A binder for this site on the ketosteroid isomerase homolog from Parapedobacter faced a problem of mixed chemistry. Nonpolar side chains lay among serines, exposed backbone groups and charges of both signs, so covering the surface meant burying hydrocarbon without leaving polar groups unpaired.

Target sequence: MKTFYSLITLVGLVACNPQGQEGASTIERTVEAFRQALVDADTAALERLTAASLSYGHSSGIVESKEEFIRTLATGASNFLSIRLSDQQITTSGDVAIVRHQLEAETADAGKDPATIRLQVMTVWQRADGQWKLLARQAVR

The starting binder had two helices and a short C-terminal loop: NILDLDLTNEELRTILEIAMAELKKLKKELKEEEKKGHHHNHHLKKEIKRVKSIVSKLQDYFDFV

Predicted structure:
Amino acid sequence: MKTFYSLITLVGLVACNPQGQEGASTIERTVEAFRQALVDADTAALERLTAASLSYGHSSGIVESKEEFIRTLATGASNFLSIRLSDQQITTSGDVAIVRHQLEAETADAGKDPATIRLQVMTVWQRADGQWKLLARQAVR
Amino acid sequence: NILDLDLTNEELRTILEIAMAELKKLKKELKEEEKKGHHHNHHLKKEIKRVKSIVSKLQDYFDFV
Repeated sequence: MKTFYSLITLVGLVACNPQGQEGASTIERTVEAFRQALVDADTAALERLTAASLSYGHSSGIVESKEEFIRTLATGASNFLSIRLSDQQITTSGDVAIVRHQLEAETADAGKDPATIRLQVMTVWQRADGQWKLLARQAVR
Repeated sequence: NILDLDLTNEELRTILEIAMAELKKLKKELKEEEKKGHHHNHHLKKEIKRVKSIVSKLQDYFDFV
């Protein structure tokens, strides 16, 4: 309640409420939604969470566009059974956020045996209209 | 020895997707033959092994992680 009044004062008043988290997603919630969308291979969510100009770098050095990235998940060429993120660090500069974390995942990519992978990941997010969208990702082993 | 095939990543991705679809088709066919009790599946199993090897090698190249 009191937090909502502070937010209203800072952003101006909108039709009775709050905003805080209700009108926009935090970067933390956005990263979690992206993690879940990867595990679910939820292409509608992946479309919403990524910028049109997405640059998605795999640890191999292969870089995918948005269309390629979503197709890789949709076909099961990449398939995450689970993802755990740890040691997350967030730096925000205006409408840009840089998120770094360790990623441990169980995978079952098409044509391969299940595996466990560990990556160091950097993601770059851009906010527009209260929505964070993934602009760039690079992972290394 | 690798041949000097000048394939682009887009061409390799297309090959991967074709091979994945073929692998799925062949595995379904094998399952149906085994359900019928047919034991003349040596050629089918050999082809599955070959197609799976193609998929595995391309997946190792792309390393989608």

All structures and outcomes described here were predicted by computation, and none was checked by experiment. Each design was compared with the baseline, the best binder up to that point.

## Design 1: M20L

Against the starting baseline, M20L was predicted to bind worse. Met20, in the binder's first helix, had rested on target Thr75, Ala77 and Ala110. Leucine reached only Ala110, suggesting that nonpolar character alone was insufficient.

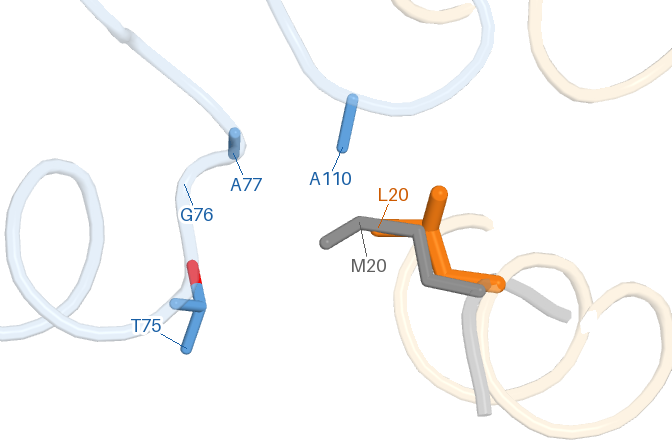
M20L near target Thr75, Ala77 and Ala110, with the old side chain gray, the new one orange and target residues blue. In every panel, a dashed line is a polar contact in that particular model; only those that persist from model to model count as bonds in the text.

## Design 2: M20I

Predicted binding improved after M20I, which entered the baseline. Unlike leucine, isoleucine retained both target Ala77 and Ala110, and binder Lys24 gained a hydrogen bond to the backbone of target Thr75. The less flexible, β-branched side chain may have seated the helix better.

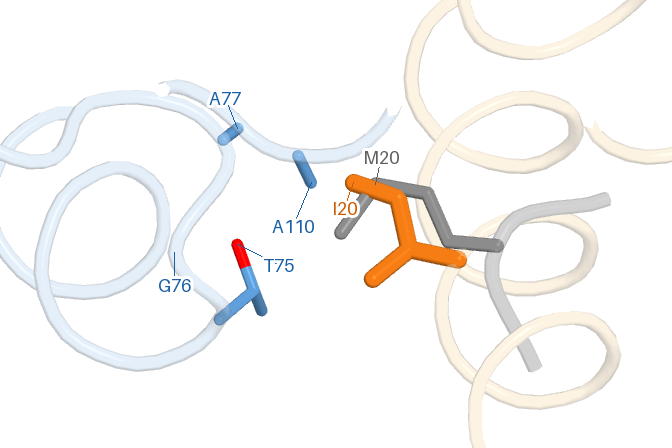
M20I near target Thr75, Gly76, Ala77 and Ala110.

## Design 3: E17R and K24E

The first helix was modified through E17R and K24E, and predicted affinity fell sharply. Binder Glu17 had formed a salt bridge with target Arg71, whereas arginine brought two positive charges together. Binder Glu24 also lost the hydrogen bond to target Thr75. Either change could have contributed.

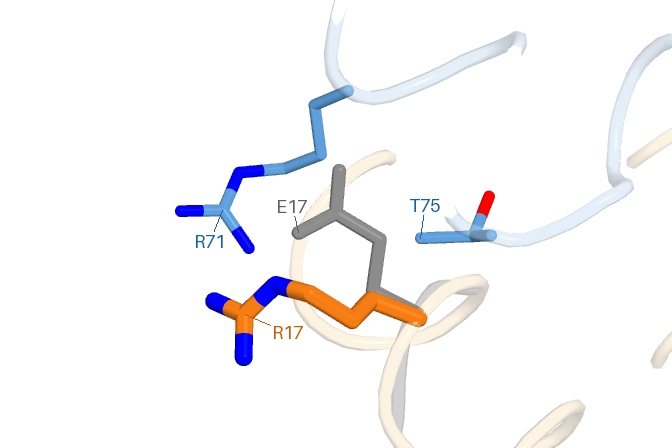
E17R near target Arg71 and Thr75.

## Design 4: L16F, D60L and F64D

Relative to the baseline, L16F, D60L and F64D together were predicted to be far worse. The binder could not be placed reliably, leaving its new contacts unknown. Its Leu16 had made no lasting contact, but its Asp60 had paired with target Lys112, and its Phe64 had lain against target His58, Glu64, Thr72 and Ala77. Removing that charge and ring was a plausible cause.

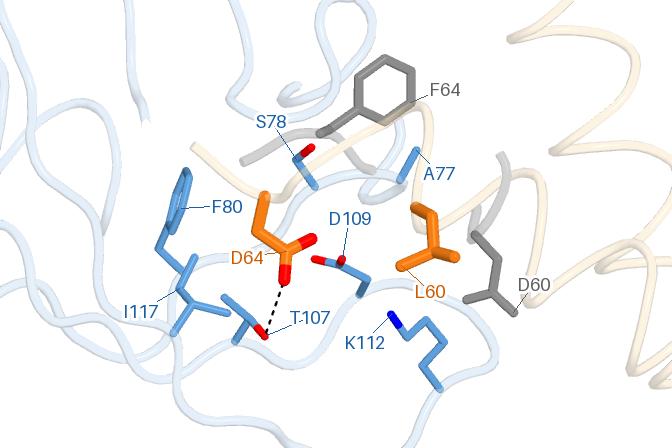
F64D and D60L with target residues including Ala77, Ser78 and Lys112.

## Design 5: Y61F and F62N

Expected binding was greatly reduced after Y61F and F62N, at the end of the second helix. Again, no dependable arrangement emerged. Binder Tyr61 had only grazed target Ser60, while binder Phe62 had covered target Ile62. Losing that nonpolar contact seemed the likelier cause, although the substitutions were not separated.

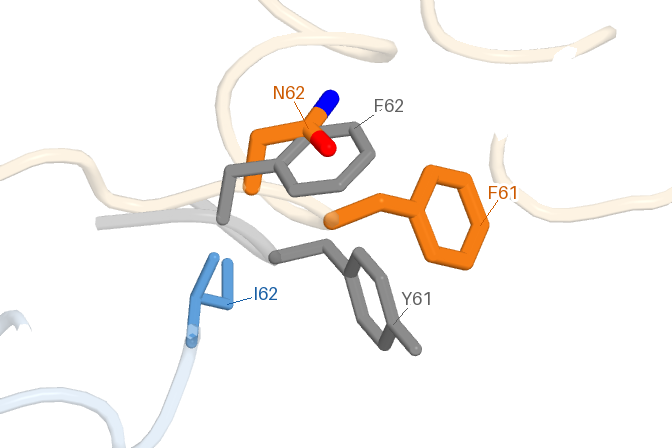
F62N and Y61F with target Ile62.

## Design 6: I20S

With I20S, the binder's predicted affinity dropped steeply. Small, polar serine held neither target Ala77 nor Ala110, and the hydrogen bond from binder Lys24 disappeared. Together with the leucine result, this suggested that position 20 needed both nonpolar bulk and a suitable shape.

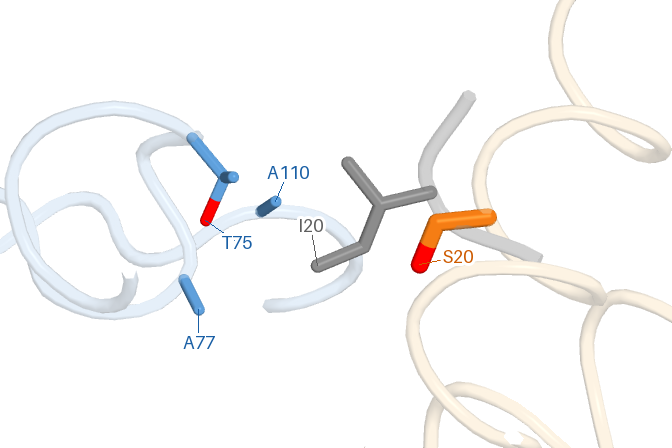
I20S near target Thr75, Ala77 and Ala110.

## Design 7: L30E

L30E was predicted to be about equivalent to the baseline and was not retained. Neither side chain at this first-helix position made steady contact with the target, which probably explained why a drastic chemical change mattered so little.

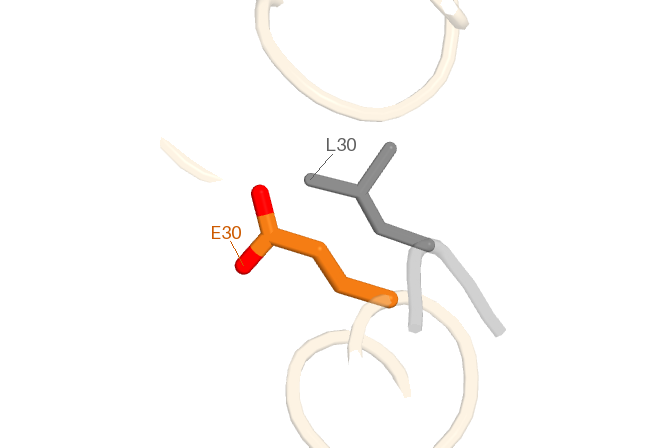
L30E, with no target residue near enough to draw.

## Design 8: K35E

Modelled binding was essentially unchanged after K35E, and the baseline stood. This first-helix position also lay away from the interface, so the reversed charge had no close target partner to attract or repel.

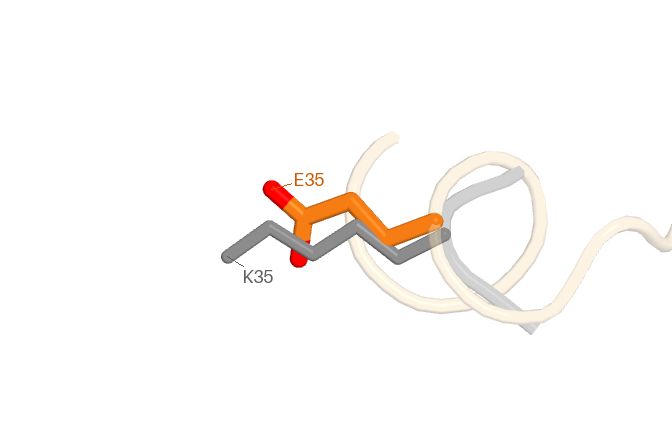
K35E, with the old binder superimposed on the new pose and no target residue near enough to draw.

## Design 9: Y61F, D63I and F64L

The binder received Y61F, D63I and F64L, and its computed affinity fell. Its Phe61 made no steady contact, and its Ile63 gave up a salt bridge to target Arg141. Binder Leu64 touched target His58 and Ile62 but missed Glu64, Thr72 and Ala77. With both charge pairing and packing altered, no single substitution could be blamed.

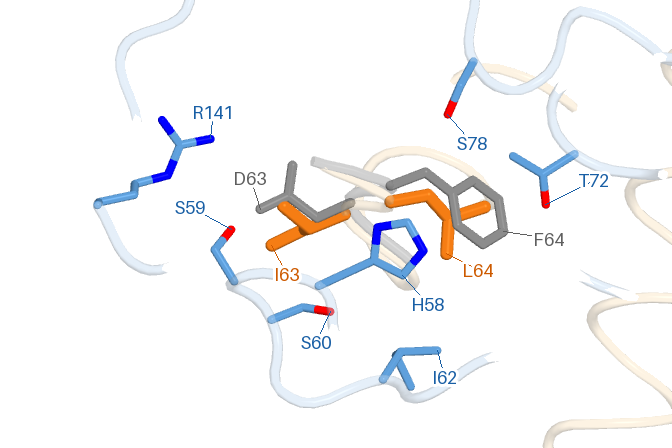
F64L and D63I near target His58, Ser60, Ile62 and Arg141.

## Design 10: F64I

Compared with the baseline, F64I was predicted to bind worse. In the binder's terminal loop, isoleucine kept target His58 but lost Glu64, Thr72 and Ala77. This isolated the value of phenylalanine, whose broad ring apparently spanned a surface that a shorter, branched side chain could not.

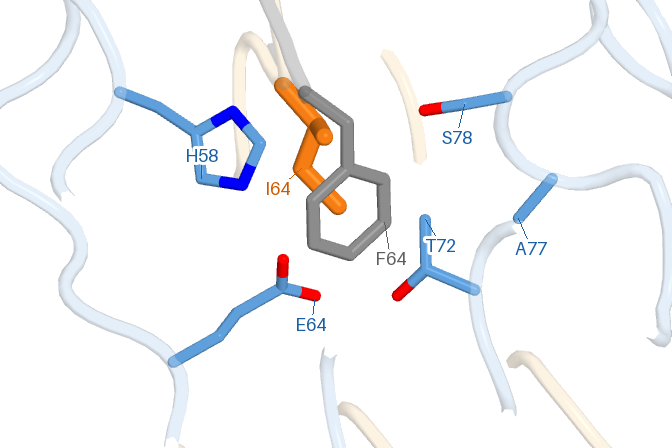
F64I near target His58, Glu64, Thr72 and Ala77.

## Design 11: V55N

Predicted binding weakened after V55N. Val55, in the binder's second helix, had nestled against target Ala110 and Gly111, which asparagine scarcely brushed. A polar amide is costly to strip of water and probably suited this small patch less well than valine's methyl groups.

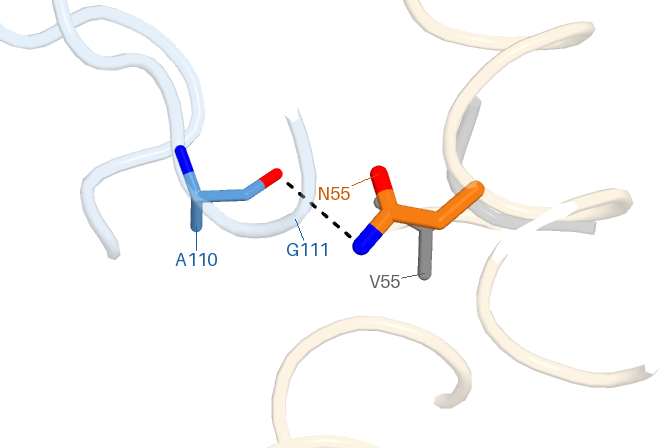
V55N near target Ala110 and Gly111.

## Design 12: E10K, Q59S and V65S

The binder was modified through E10K, Q59S and V65S, and its predicted affinity rose, so all three entered the baseline. In the first helix, Lys10 replaced a like-charge encounter with target Glu68 by a salt bridge. Binder Ser59 lost glutamine's hydrogen bonds to the target backbone at Ala77 and Ala110 but still touched target Lys112. Binder Ser65 kept its backbone hydrogen bonds and contact with target Leu119, while losing Ile117. The charge reversal offered the simplest explanation, though it was never tested alone.

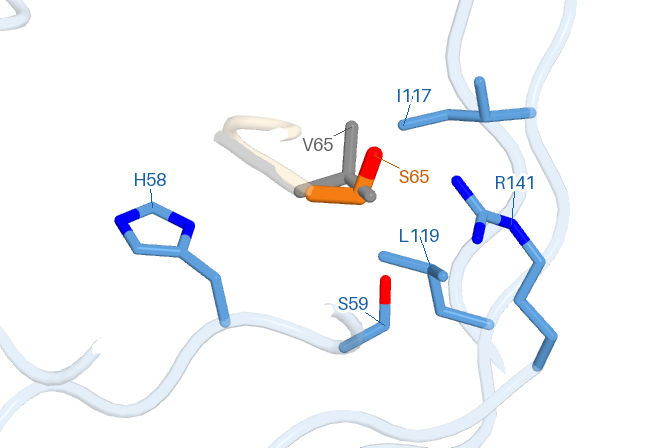
V65S near target His58, Ser59, Ile117 and Leu119.

## Design 13: S59V

S59V was predicted to outperform the baseline and was carried forward. Valine in the second helix leaned on target Asp109 as well as Lys112, and binder Ser56 gained a hydrogen bond to that lysine. Charged residues also contain hydrocarbon, which valine may have covered better than serine did.

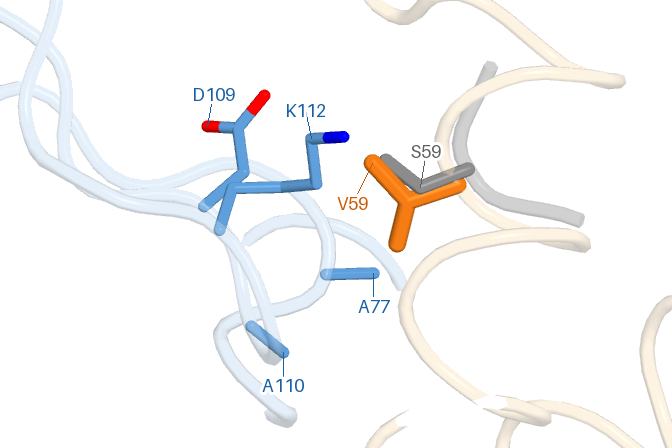
S59V near target Ala77, Asp109, Ala110 and Lys112.

## Design 14: E29K, H43K and D63G

Expected binding stayed about the same after E29K, H43K and D63G, and none was kept. The binder's helical positions 29 and 43 had no lasting target contact before or after. Its Gly63, in the loop, lost the salt bridge to target Arg141 and packing against target Ser60, but preserved a backbone hydrogen bond to that serine.

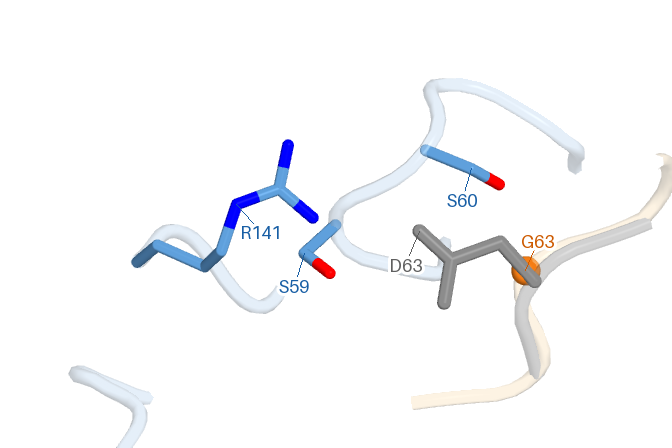
D63G near target Ser59, Ser60 and Arg141.

## Design 15: D63G

With D63G alone, predicted affinity held steady, leaving the baseline in place. The same salt bridge to target Arg141 disappeared, this time with no other substitution to mask the loss. It apparently contributed little overall, perhaps because water competed for both charges.

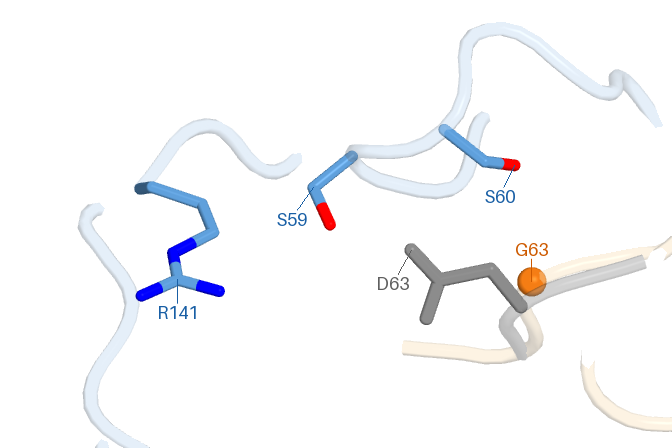
D63G alone, near target Ser59, Ser60 and Arg141.

## Design 16: D63G and S65D

Against the baseline, D63G with S65D was predicted to bind better, and both were retained. Binder Gly63 only skimmed the surface, but the terminal Asp65 formed a salt bridge with target Arg137 and hydrogen bonds with target His58 and Ser59, while still touching Leu119. Since D63G alone had been neutral, the gain probably came from the new carboxylate, possibly helped by glycine's flexibility.

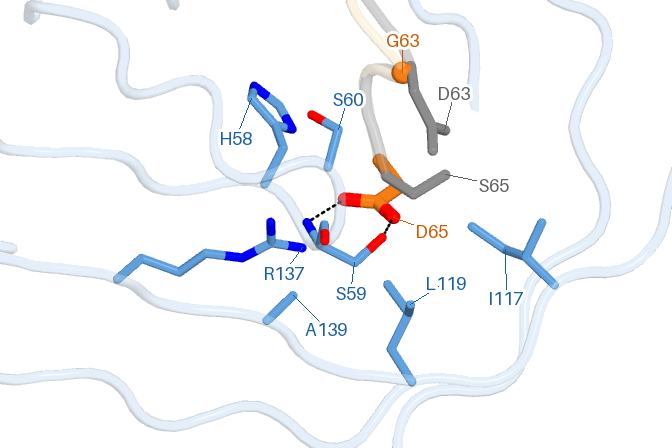
S65D and D63G near target His58, Ser59, Ser60 and Arg137.

## Design 17: N1S and D65V

Computed binding declined after N1S and D65V. The binder's first residue made no steady contact in either form. Its Val65 regained target Ile117 but sacrificed the side-chain hydrogen bonds and the salt bridge to target Arg137. Extra nonpolar contact seemed insufficient to repay those losses.

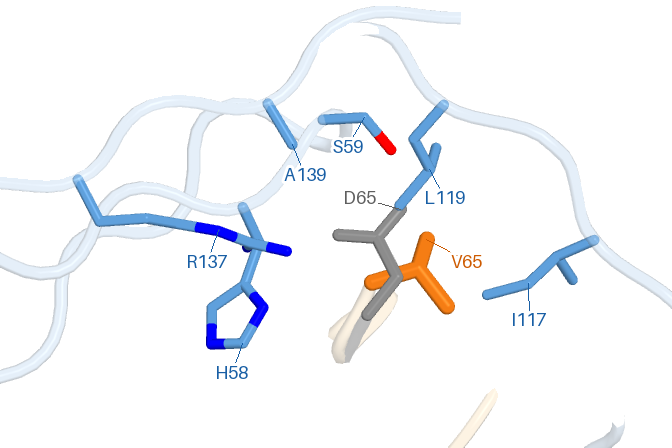
D65V near target His58, Ile117, Leu119 and Arg137.

## Design 18: N9H, F64E and D65Q

The binder was altered through N9H, F64E and D65Q, and its predicted affinity fell greatly. Position 9 remained in glancing contact with target Ile62. Glutamate at binder position 64 lost all of the ring's packing, making only a backbone hydrogen bond to target His58. Binder Gln65 found hydrogen bonds with target Ser78 and Asp109 but lacked the charge to pair with Arg137. The two loop substitutions were the probable causes, in unknown proportion.

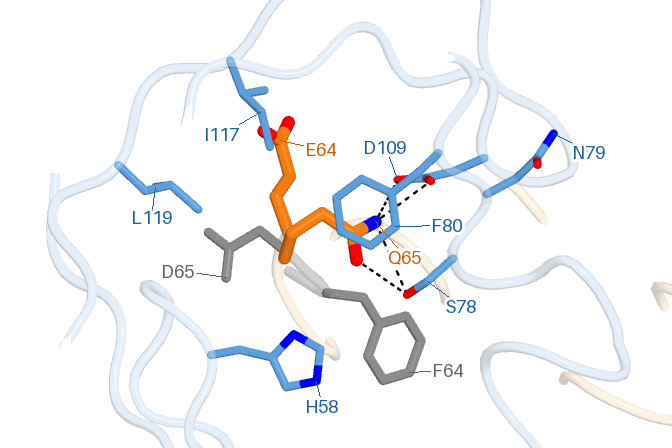
D65Q and F64E near target His58, Ser78, Phe80 and Asp109.

## What the predictions favored

Design 16 was the best overall: NILDLDLTNKELRTILEIAIAELKKLKKELKEEEKKGHHHNHHLKKEIKRVKSIVSKLVDYFGFD

It differed from the start by E10K, M20I, Q59V, D63G and V65D, and was predicted to bind far better, with a confidently modelled interface.

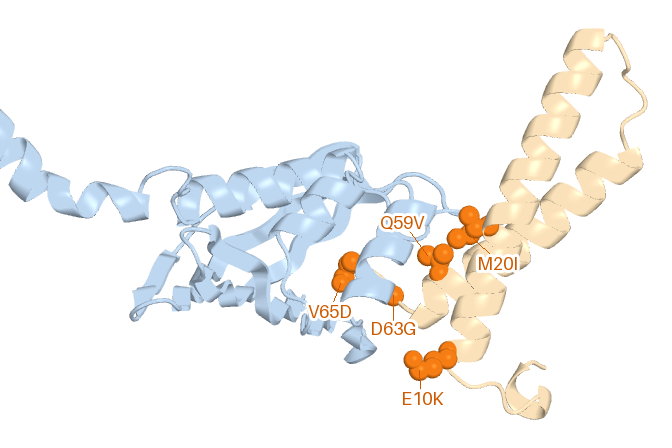
The final complex, with the target pale blue, the binder pale orange and side chains that differ from the start as orange spheres.

The predictions favored well-fitted nonpolar side chains on the binder's helices: Ile20 against target Ala77 and Ala110, Val55 against target Ala110 and Gly111, and Val59 against target Asp109 and Lys112. In the terminal loop, they favored aromatic Phe64 for broad packing and acidic Asp65 for target His58, Ser59 and Arg137. Binder Lys10, Glu17 and Asp60 complemented target Glu68, Arg71 and Lys112, respectively, although support for these, and for binder Lys24 and Phe62, came only from combined substitutions.

The changes to avoid, by these predictions, were leucine or serine at binder position 20, a polar amide at 55, loss of the ring at 64 and, probably, setting like charges against each other. Binder positions 30, 35 and 63 tolerated the substitutions tried there singly.